Improving a Nanobody Against a MaoC Family Dehydratase, One Mutant at a Time

The target here is a MaoC family dehydratase, and the binder is a nanobody of 116 residues. The structures are predictions, and every effect described below rests on how a structure prediction model scored the interface, not on a measurement.

Target sequence: MELDLRVGLELPSRTRHVSQELMLQYTHTLGASNPIHFDAGYAAQTHFGGPIASGPIALGLLDDAMASAFPREWLTGGRLAVAFVKPVRPGDTITTSVRLRDMARQEGRERLVFEVECLNQHREPVLAGTATVERGRPR

Starting nanobody sequence: QVQLQESGGGLVQAGGSLRLSCAASGNVSSILGMGWYRQAPGKEREFVAGINSENTNYADSVKGRFTISRDNAKNTVYLQMNSLKPEDTAVYYCAALVFGEPEVYWGQGTQVTVSS

Computed backbone of the complex, before any changes:
């Protein structure tokens, strides 16, 4: 995907319906009070506000949005710094909101900081924070 | 993209033991946790046991008889099934939760038959 990088750019959203069956599968495998600091994913860091097995579902959706926009750069140096602000419940529909907040160049690399959220079907944030991507020189 | 391969199923007499294995391949670094489900004829698939980096979890019907474990070097999860009963007869499925992939990955299943 070619991106016209400017502050305020919004990335394409990702949406996921969280069925009761999916939630039960996560809860059974990970436990109802599973910690938010899984050994999943490169460079993922989270600040979890409660013991919710559904956290990885929302976090994974943000990861997918970033990986789709920056396939190589996200894998090699992407970071998420987020907090879980509301629970995700069975039947919720979760949508990502990713907006470029800041751009900086350092030593031939470009650092991009996005404001990121996952919103439920009522437009309430369930997950909020930042995503950071570093790119090589423009050439 | 994770692939799961179960093995270790078979026929065993009641009171016996069996060990199932599930080898994961592909993008294994993104696996959040793995587990076992089972489905008896005419019944819905039910949870048996799960494991992640922090803990294990078991269905009440198998606690004290089944033990889930993993070997990270081999990306393999095991289900040690002791004191088997005819009611444990089912197809056993390995499951994996993968970061970035909200849907569950399933193996093909392995048959366990416990005769009286």
């Amino acid at each position: 995907m070619e991106l016209d990088l400017r502050v305020g750019l919004e990335l394409p959203s990702r949406t996921r319906h969280v069925s009761q069956e999916l939630m039960l599968q996560y809860t059974h495998t990970l436990g109802a009070s599973n910690p938010i600091h899984f050994d999943a994913g490169y460079a993922a860091q989270t600040h979890f506000g409660g013991p919710i097995a559904s956290g990885p579902i929302a976090l994974g959706l943000l990861d997918d949005a970033m990986a789709s926009a920056f396939p190589r750069e996200w894998l090699t140096g992407g970071r998420l710094a987020v907090a879980f602000v509301k629970p995700v419940r069975p039947g919720d529909t979760i949508t990502t909101s990713v907006r470029l907040r800041d751009m900086a160049r350092q030593e031939g690399r470009e650092r991009l900081v996005f404001e990121v959220e996952c919103l439920n079907q009522h437009r309430e944030p369930v997950l909020a924070g930042t995503a950071t991507v570093e790119r090589g020189r423009p050439r | 993209q994770v692939q799961l391969q179960e093995s270790g199923g078979g026929l065993v007499q009641a009171g016996g033991s069996l060990r199932l294995s599930c080898a994961a391949s592909g993008n294994v670094s993104s696996i959040l946790g793995m587990g076992w489900y089972r489905q008896a004829p005419g019944k819905e698939r039910e949870f048996v046991a799960g494991i992640n980096s922090e803990n294990t979890n078991y269905a009440d019907s198998v606690k004290g008889r089944f033990t889930i474990s993993r070997d990270n070097a081999k990306n393999t999860v095991y289900l040690q099934m002791n004191s088997l009963k005819p009611e444990d007869t089912a197809v056993y499925y390995c499951a994996a939760l993968v970061f970035g992939e909200p849907e569950v990955y399933w193996g093909q299943g392995t048959q366990v038959t416990v005769s009286s």

Residues are numbered straight along each chain as shown, not by an antibody scheme. The site is built mainly from target helices, including the stretches Q25 to L30 and I57 to D64, with R16 on a neighboring strand. In the starting design, all three CDRs and one framework residue reach it. In CDR1, L32 sits against the target's P56, and framework F47 rests on H28. In CDR2, the side chains of N52 and N57 hydrogen-bond to the target's backbone, N52 at T29 and L30 and N57 at H28. CDR3 supplies the rest: L97 lies against Y26, T29 and L30; F99 against L59, G60 and D63; P102 against R16, with a backbone hydrogen bond to Y26; and V104 against Q25. This design is the first reference.

The first mutant, L32M+G100D, combined a mutation in CDR1 with one in CDR3. The modelled interaction got weaker, so the reference stayed as it was. L32 had packed on the target's P56, while G100 only grazed G60 and D63. The mutant's predicted placement was too uncertain to compare contacts. An added negative charge at 100, close to the target's acidic D63, may have been unwelcome, but the two mutations were not separated.

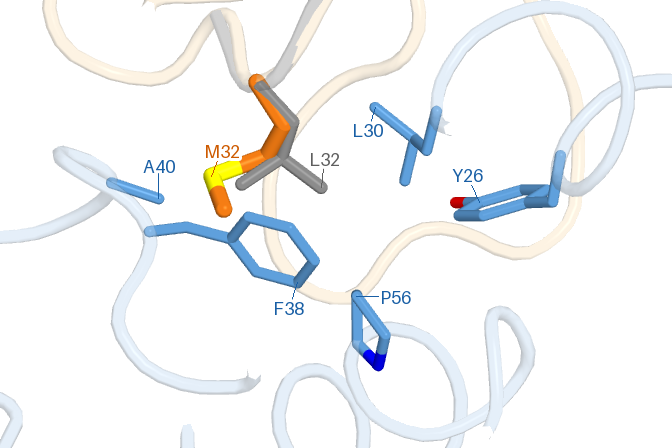
L32M laid onto the reference's pose, with the old side chain in gray, the new one in orange and target residues Y26, L30, F38, A40 and P56 in blue. Each close-up shows one of several predicted models, with close polar atoms joined by dashes; the description keeps to bonds found in a majority of the models.

I51N+S53A changed two CDR2 positions. This mutant was disfavored by the calculation, and the reference was kept. I51 had made only slight contact with the target's T29, and S53 had no steady contact at all. With no reliable pose for the mutant, the contacts do not explain the loss. One possibility is that I51 mattered more to the shape of CDR2 than to the target, since asparagine replaces a greasy side chain with a polar one.

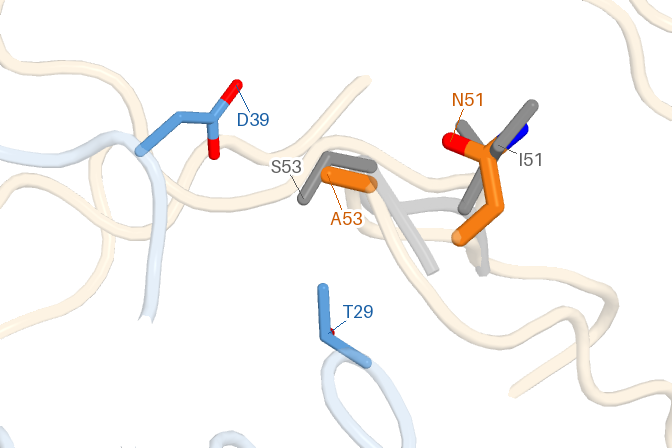
I51N laid onto the reference's pose, with target residues T29 and D39.

S29E+G50E placed a glutamate in CDR1 and another in CDR2. The modelled interaction became weaker, and neither mutation was carried forward. S29 had no steady contact with the target, whereas G50 lay lightly against T29. The mutant could not be placed with confidence. Glycine has no side chain, so a long, charged one at 50 may have been hard to fit, though the pair leaves each share unknown.

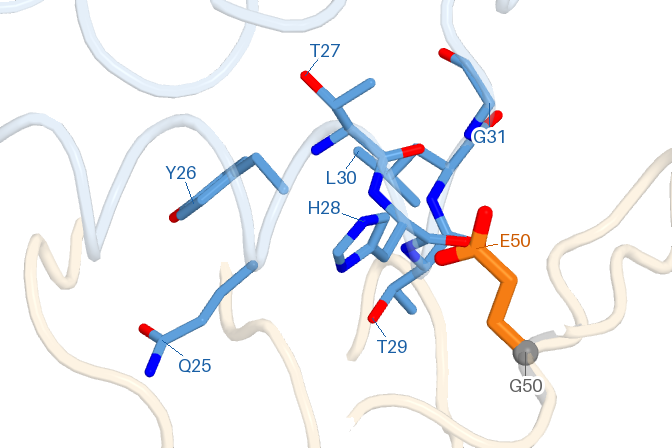
G50E laid onto the reference's pose, with target residues Q25 to G31.

N57D was a single mutation in CDR2. The calculation disfavored it, and N57 remained in the reference. The asparagine side chain had hydrogen-bonded to the backbone of the target's H28; no dependable contact could be assigned to the aspartate. The two side chains are nearly the same size, so the likelier problem is the exchange of a neutral amide for a negative charge.

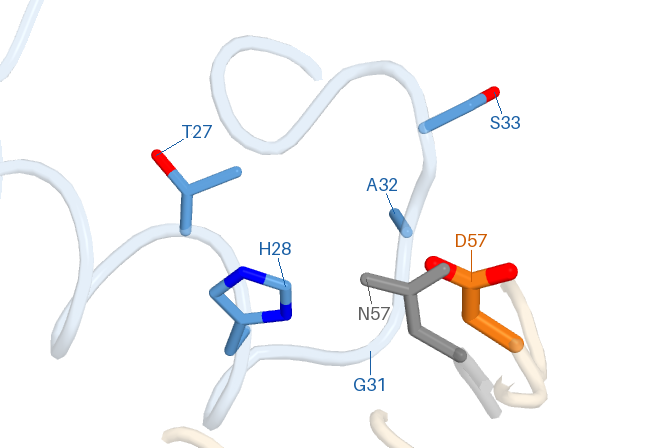
N57D beside target residues T27, H28, G31, A32 and S33.

E101P replaced a glutamate in CDR3 with proline. The modelled interaction got much stronger, and the mutant became the new reference. E101 had barely met the target's Y26, while P101 packed on D64. Elsewhere, L32 moved from P56 to L30, the N57 side chain now bonded to the backbone of T29, and a backbone hydrogen bond to Y26 passed from P102 to V98. Proline's rigid ring may have helped hold CDR3 in a suitable shape.

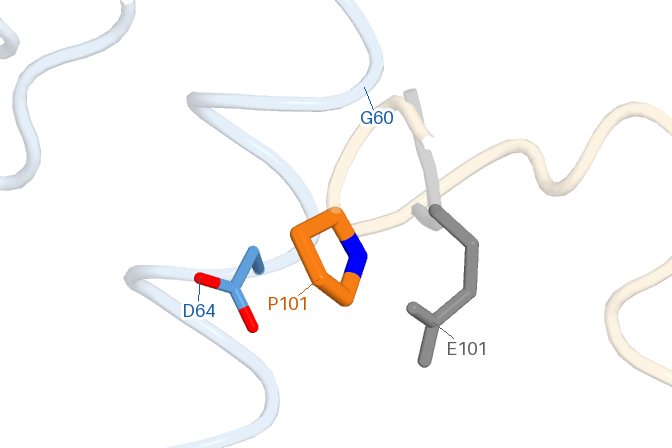
E101P beside target residues G60 and D64.

L32N+P101Y altered CDR1 and CDR3 together. The calculation strongly disfavored the mutant, and both original residues stayed. In the reference, L32 packed on the target's L30 and F38, and P101 on D64. The mutant had no trustworthy pose. Asparagine is a poor match for two greasy neighbors, and tyrosine is far bulkier than proline, but the result belongs to the pair.

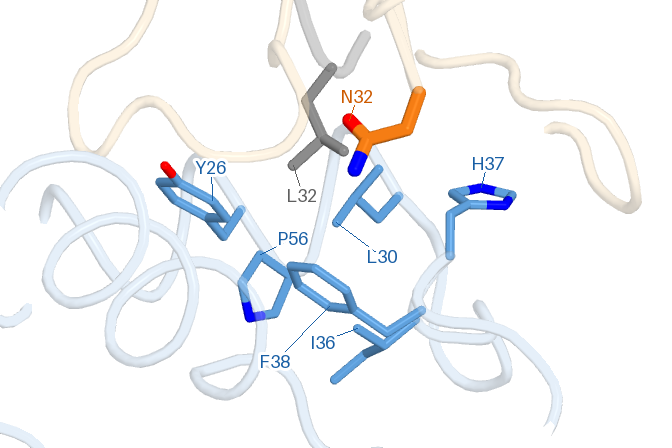
L32N beside target residues Y26, L30, I36, H37, F38 and P56.

E103D shortened an acidic side chain in CDR3. The modelled interaction became weaker, and the reference kept E103. That glutamate formed a salt bridge with the target's R16 and a backbone hydrogen bond to Y26. Aspartate preserved the salt bridge and gained packing on L22 and Y26, yet contacts disappeared elsewhere: Y37 with Q25, N57 with the backbone of T29, and the P102 backbone with R16. The shorter side chain may have kept its charge pairing only at the expense of its neighbors.

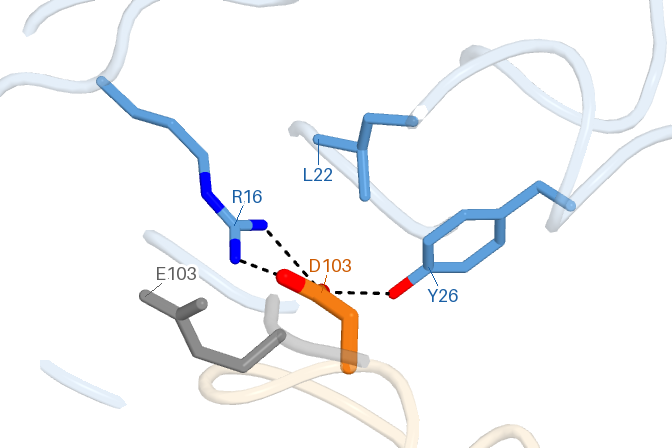
E103D beside target residues R16, L22 and Y26.

G50N+P102A paired a CDR2 mutation with one in CDR3. The modelled interaction got much weaker, and the reference was unchanged. G50 made slight contact with the target's T29. P102 did far more, packing on I57, G60 and L61 and bonding through its backbone to R16. The mutant's pose was unreliable. Alanine offers less surface than proline for those contacts, but the asparagine may have contributed too.

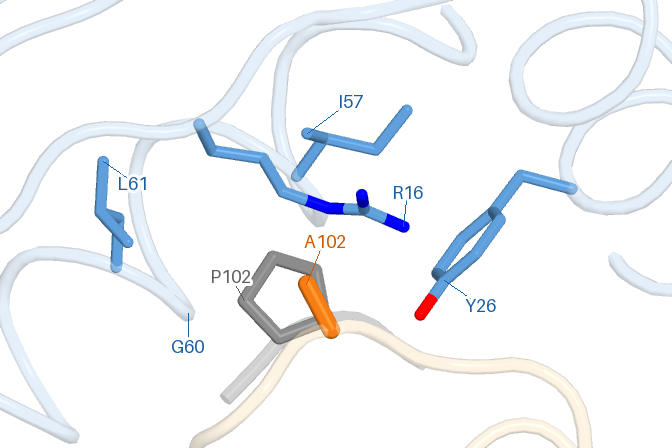
P102A laid onto the reference's pose, with target residues R16, Y26, I57, G60 and L61.

I31R put an arginine in CDR1. The calculation rated the mutant level with the reference, which was retained. Neither the isoleucine nor the arginine touched the target steadily, and the one listed change was the loss of L32's packing on F38. A side chain pointing away from the interface would be expected to have little effect, even with a new charge.

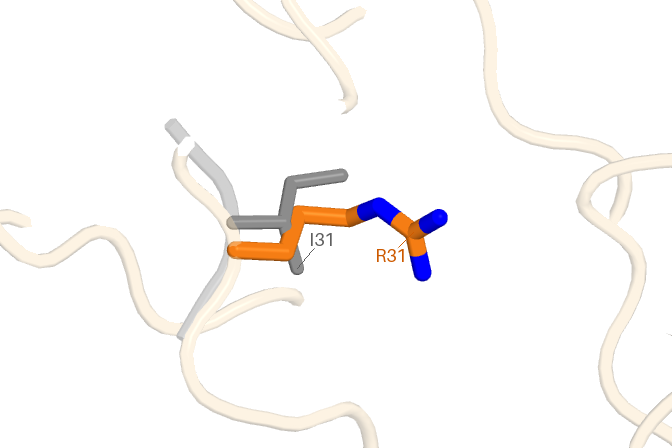
I31R, with no target residue close enough to be drawn.

F99I+V104F exchanged two hydrophobic side chains in CDR3. The mutant was strongly disfavored by the calculation, and the reference held. F99 had packed on the target's F38, L59, G60 and D63, and V104 on Q25 and Y26. The mutant's contacts could not be assigned. Both new residues are still hydrophobic, so size and shape probably matter here, although the pair does not show at which position.

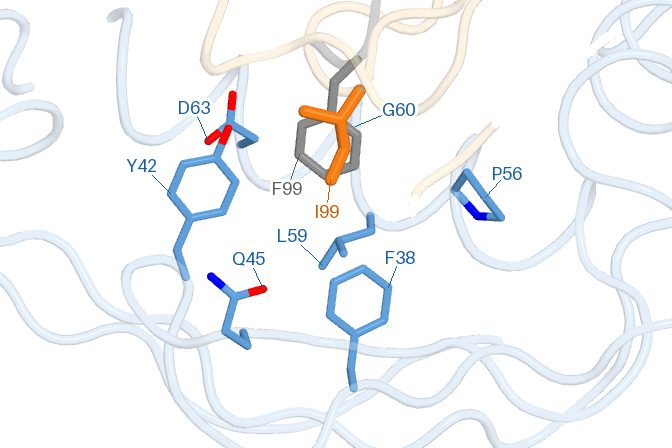
F99I beside target residues F38, Y42, Q45, P56, L59, G60 and D63.

P101G tested the CDR3 proline with glycine. The modelled interaction became much weaker, and P101 stayed. The proline's packing on the target's D64 had no dependable counterpart in the mutant. Glycine, like proline, carries no charge, so removing the original glutamate's charge cannot by itself account for the earlier gain. Glycine is also the most flexible residue, which fits the idea that a rigid ring is useful here.

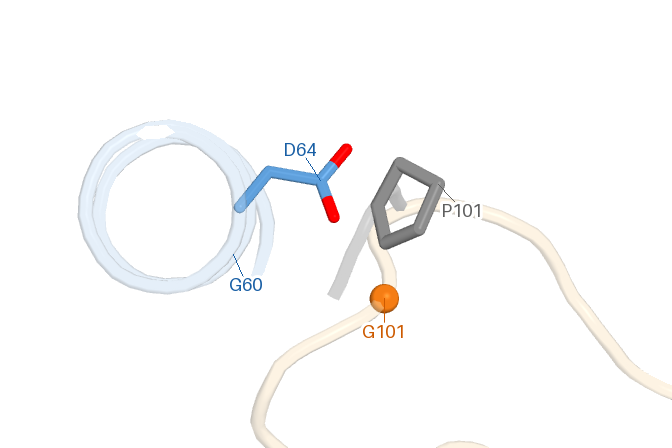
P101G beside target residues G60 and D64.

P102V changed the neighboring proline alone. The calculation strongly disfavored it, and P102 was kept. In the reference, this residue packed on the target's I57, G60 and L61 and made a backbone hydrogen bond to R16; valine had no reliable pose. Since valine is also hydrophobic, greasiness alone seems insufficient, and the proline ring itself may be what suits the position.

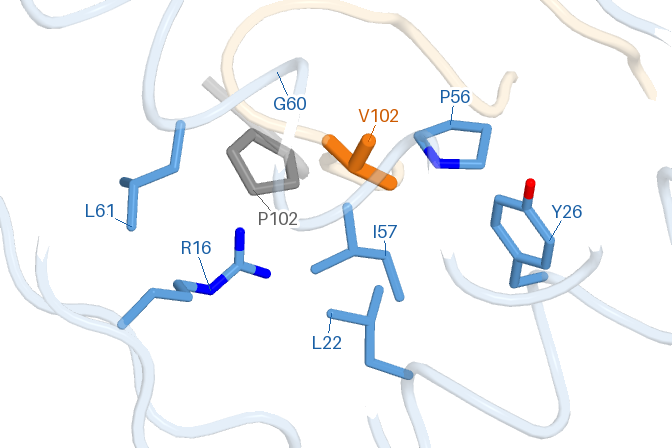
P102V beside target residues R16, L22, Y26, P56, I57, G60 and L61.

N52R placed an arginine in CDR2. The modelled interaction was essentially unchanged, and the reference kept its asparagine. N52 had used its side chain to bond to the backbone of the target's T29 while packing on L30; R52 retained only the packing. The N57 bond to T29's backbone also went, while Y37 gained hydrogen bonds to T29 and to Q25's backbone, and F47 packed on T29. These gains and losses may have roughly cancelled.

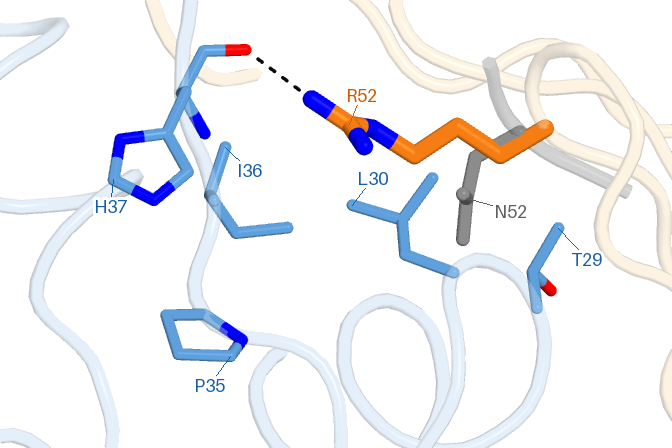
N52R beside target residues T29, L30, P35, I36 and H37.

N55R made a similar exchange farther along CDR2. The calculation found no meaningful difference, so the mutation was not carried forward. N55 only brushed the target's L30, and R55 only brushed L30 and N34. The arginine probably stayed too loosely engaged to matter.

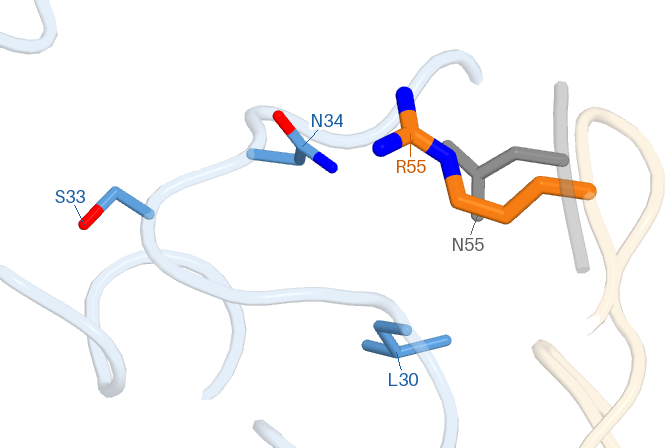
N55R beside target residues L30, S33 and N34.

F99R+V104L returned to two CDR3 positions. The modelled interaction got weaker, and both original residues remained. R99 kept its packing on the target's F38 and formed a salt bridge with D63, but lost L59 and G60. L104 held Q25 and lost Y26. L32, N57 and V98 each lost a contact as well. The new charge pairing apparently did not repay the lost packing, though the mutations were not tested apart.

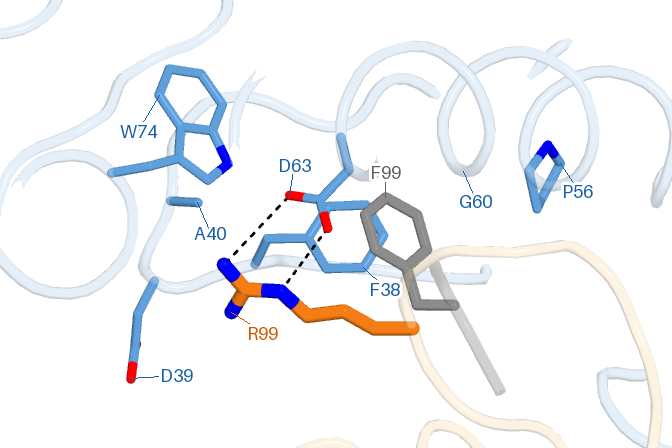
F99R beside target residues F38, D39, A40, P56, G60, D63 and W74.

G33A+L97I made two small hydrophobic changes, one in CDR1 and one in CDR3. The modelled interaction got stronger, and the mutant became the new reference with both mutations. G33 had barely met the target's T29, whereas A33 packed on T29 and L30. I97 kept Y26 and T29 and added L30. Y37 gained hydrogen bonds to T29 and to Q25's backbone, and W106 packed on Q25. In exchange, L32 lost L30, and N52 and N57 lost their bonds to T29's backbone. Closer hydrophobic packing around L30 may explain the gain, with credit shared by the pair.

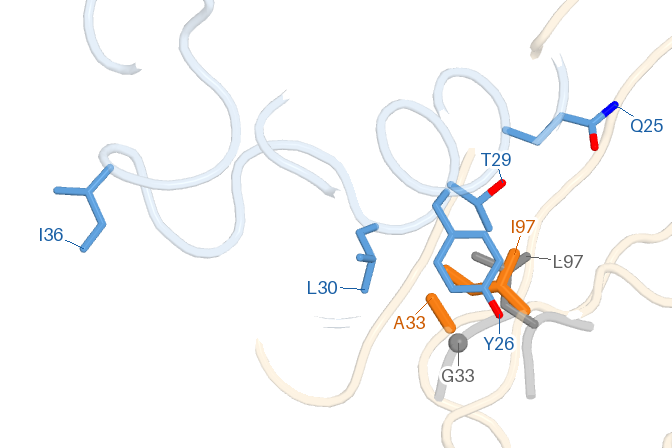
L97I and G33A beside target residues Q25, Y26, T29, L30 and I36.

V98L lengthened a hydrophobic side chain in CDR3. The modelled interaction was about as strong as before, and V98 stayed. Its backbone hydrogen bond to the target's Y26 was reduced to light contact, while L32 regained packing on L30. That exchange may have left the balance even.

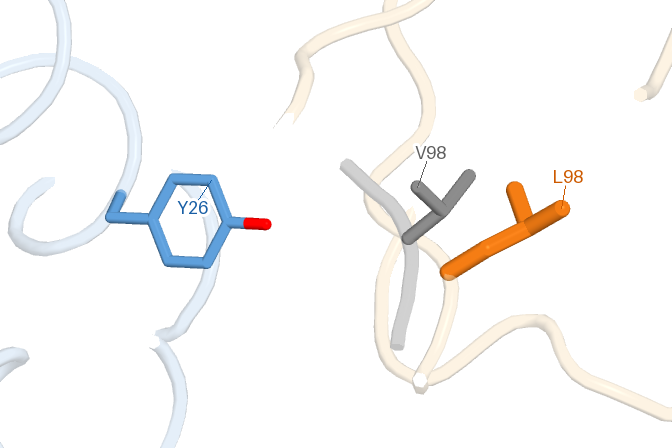
V98L beside target residue Y26.

N57I replaced the CDR2 asparagine with a greasy residue. The calculation disfavored it, and the reference was retained. N57 now only lightly touched the target's H28, T29, L30 and G31. I57 packed on G31, and I97 gained Q25, so the contacts alone do not explain the loss. Isoleucine cannot hydrogen-bond through its side chain, which may make it a poor fit beside exposed backbone.

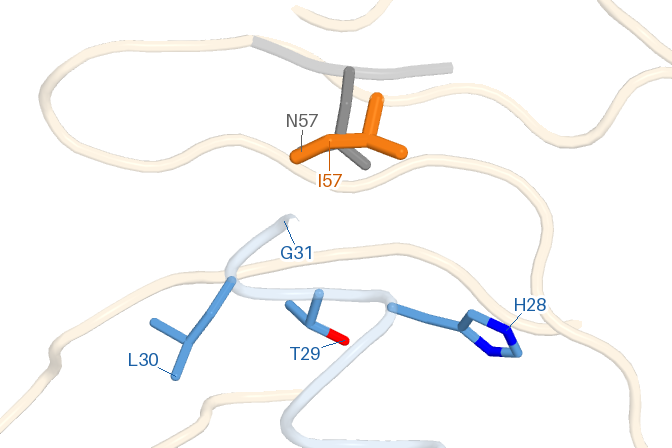
N57I beside target residues H28, T29, L30 and G31.

The best design overall therefore carries E101P, G33A and L97I. Its modelled interaction is much stronger than that of the starting design, and its predicted interface is held with moderate confidence.

Final nanobody sequence: QVQLQESGGGLVQAGGSLRLSCAASGNVSSILAMGWYRQAPGKEREFVAGINSENTNYADSVKGRFTISRDNAKNTVYLQMNSLKPEDTAVYYCAAIVFGPPEVYWGQGTQVTVSS

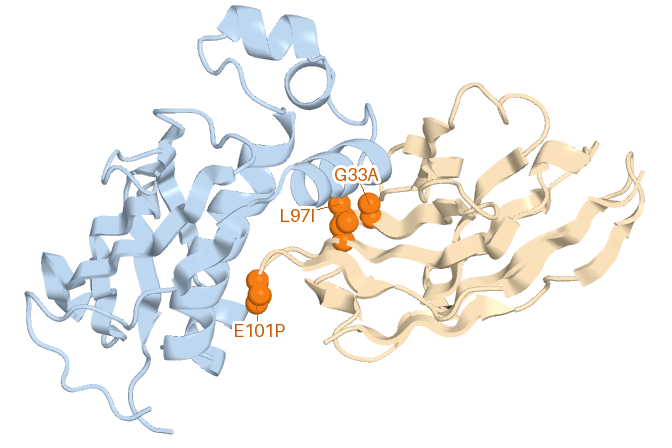
The whole final complex, with the target in pale blue, the binder in pale orange and the side chains that differ from the start as orange spheres.

For this target, the predictions favor an interface centered on CDR3. The clearest preferences are for proline at 101 and 102. At 101, glutamate and glycine both scored much worse; at 102, valine did so alone, and alanine did so alongside G50N. P101 meets the target's D64, while P102 lies against R16, I57 and L61.

Around the target's Y26, T29 and L30, the predictions favor compact hydrophobic side chains, with isoleucine at 97 and alanine at 33, though these were tested only together. F99 and V104 cover L59, G60, D63, Q25 and Y26. Replacing them is best avoided on present evidence, but both attempts changed the two at once. Leucine at 32 and glycine at 50 carry the same doubt, because their replacements always came with another mutation.

Polar chemistry has its place too. Position 57 favors a neutral asparagine over either aspartate or isoleucine, and position 103, near R16, favors glutamate over the shorter aspartate. Arginine at 31, 52 or 55 was tolerated without benefit, as was leucine at 98. The broad lesson is to shape CDR3 with its two prolines, fit modest hydrophobic side chains around L30, and not expect a new charge or an extra contact to make up for lost packing.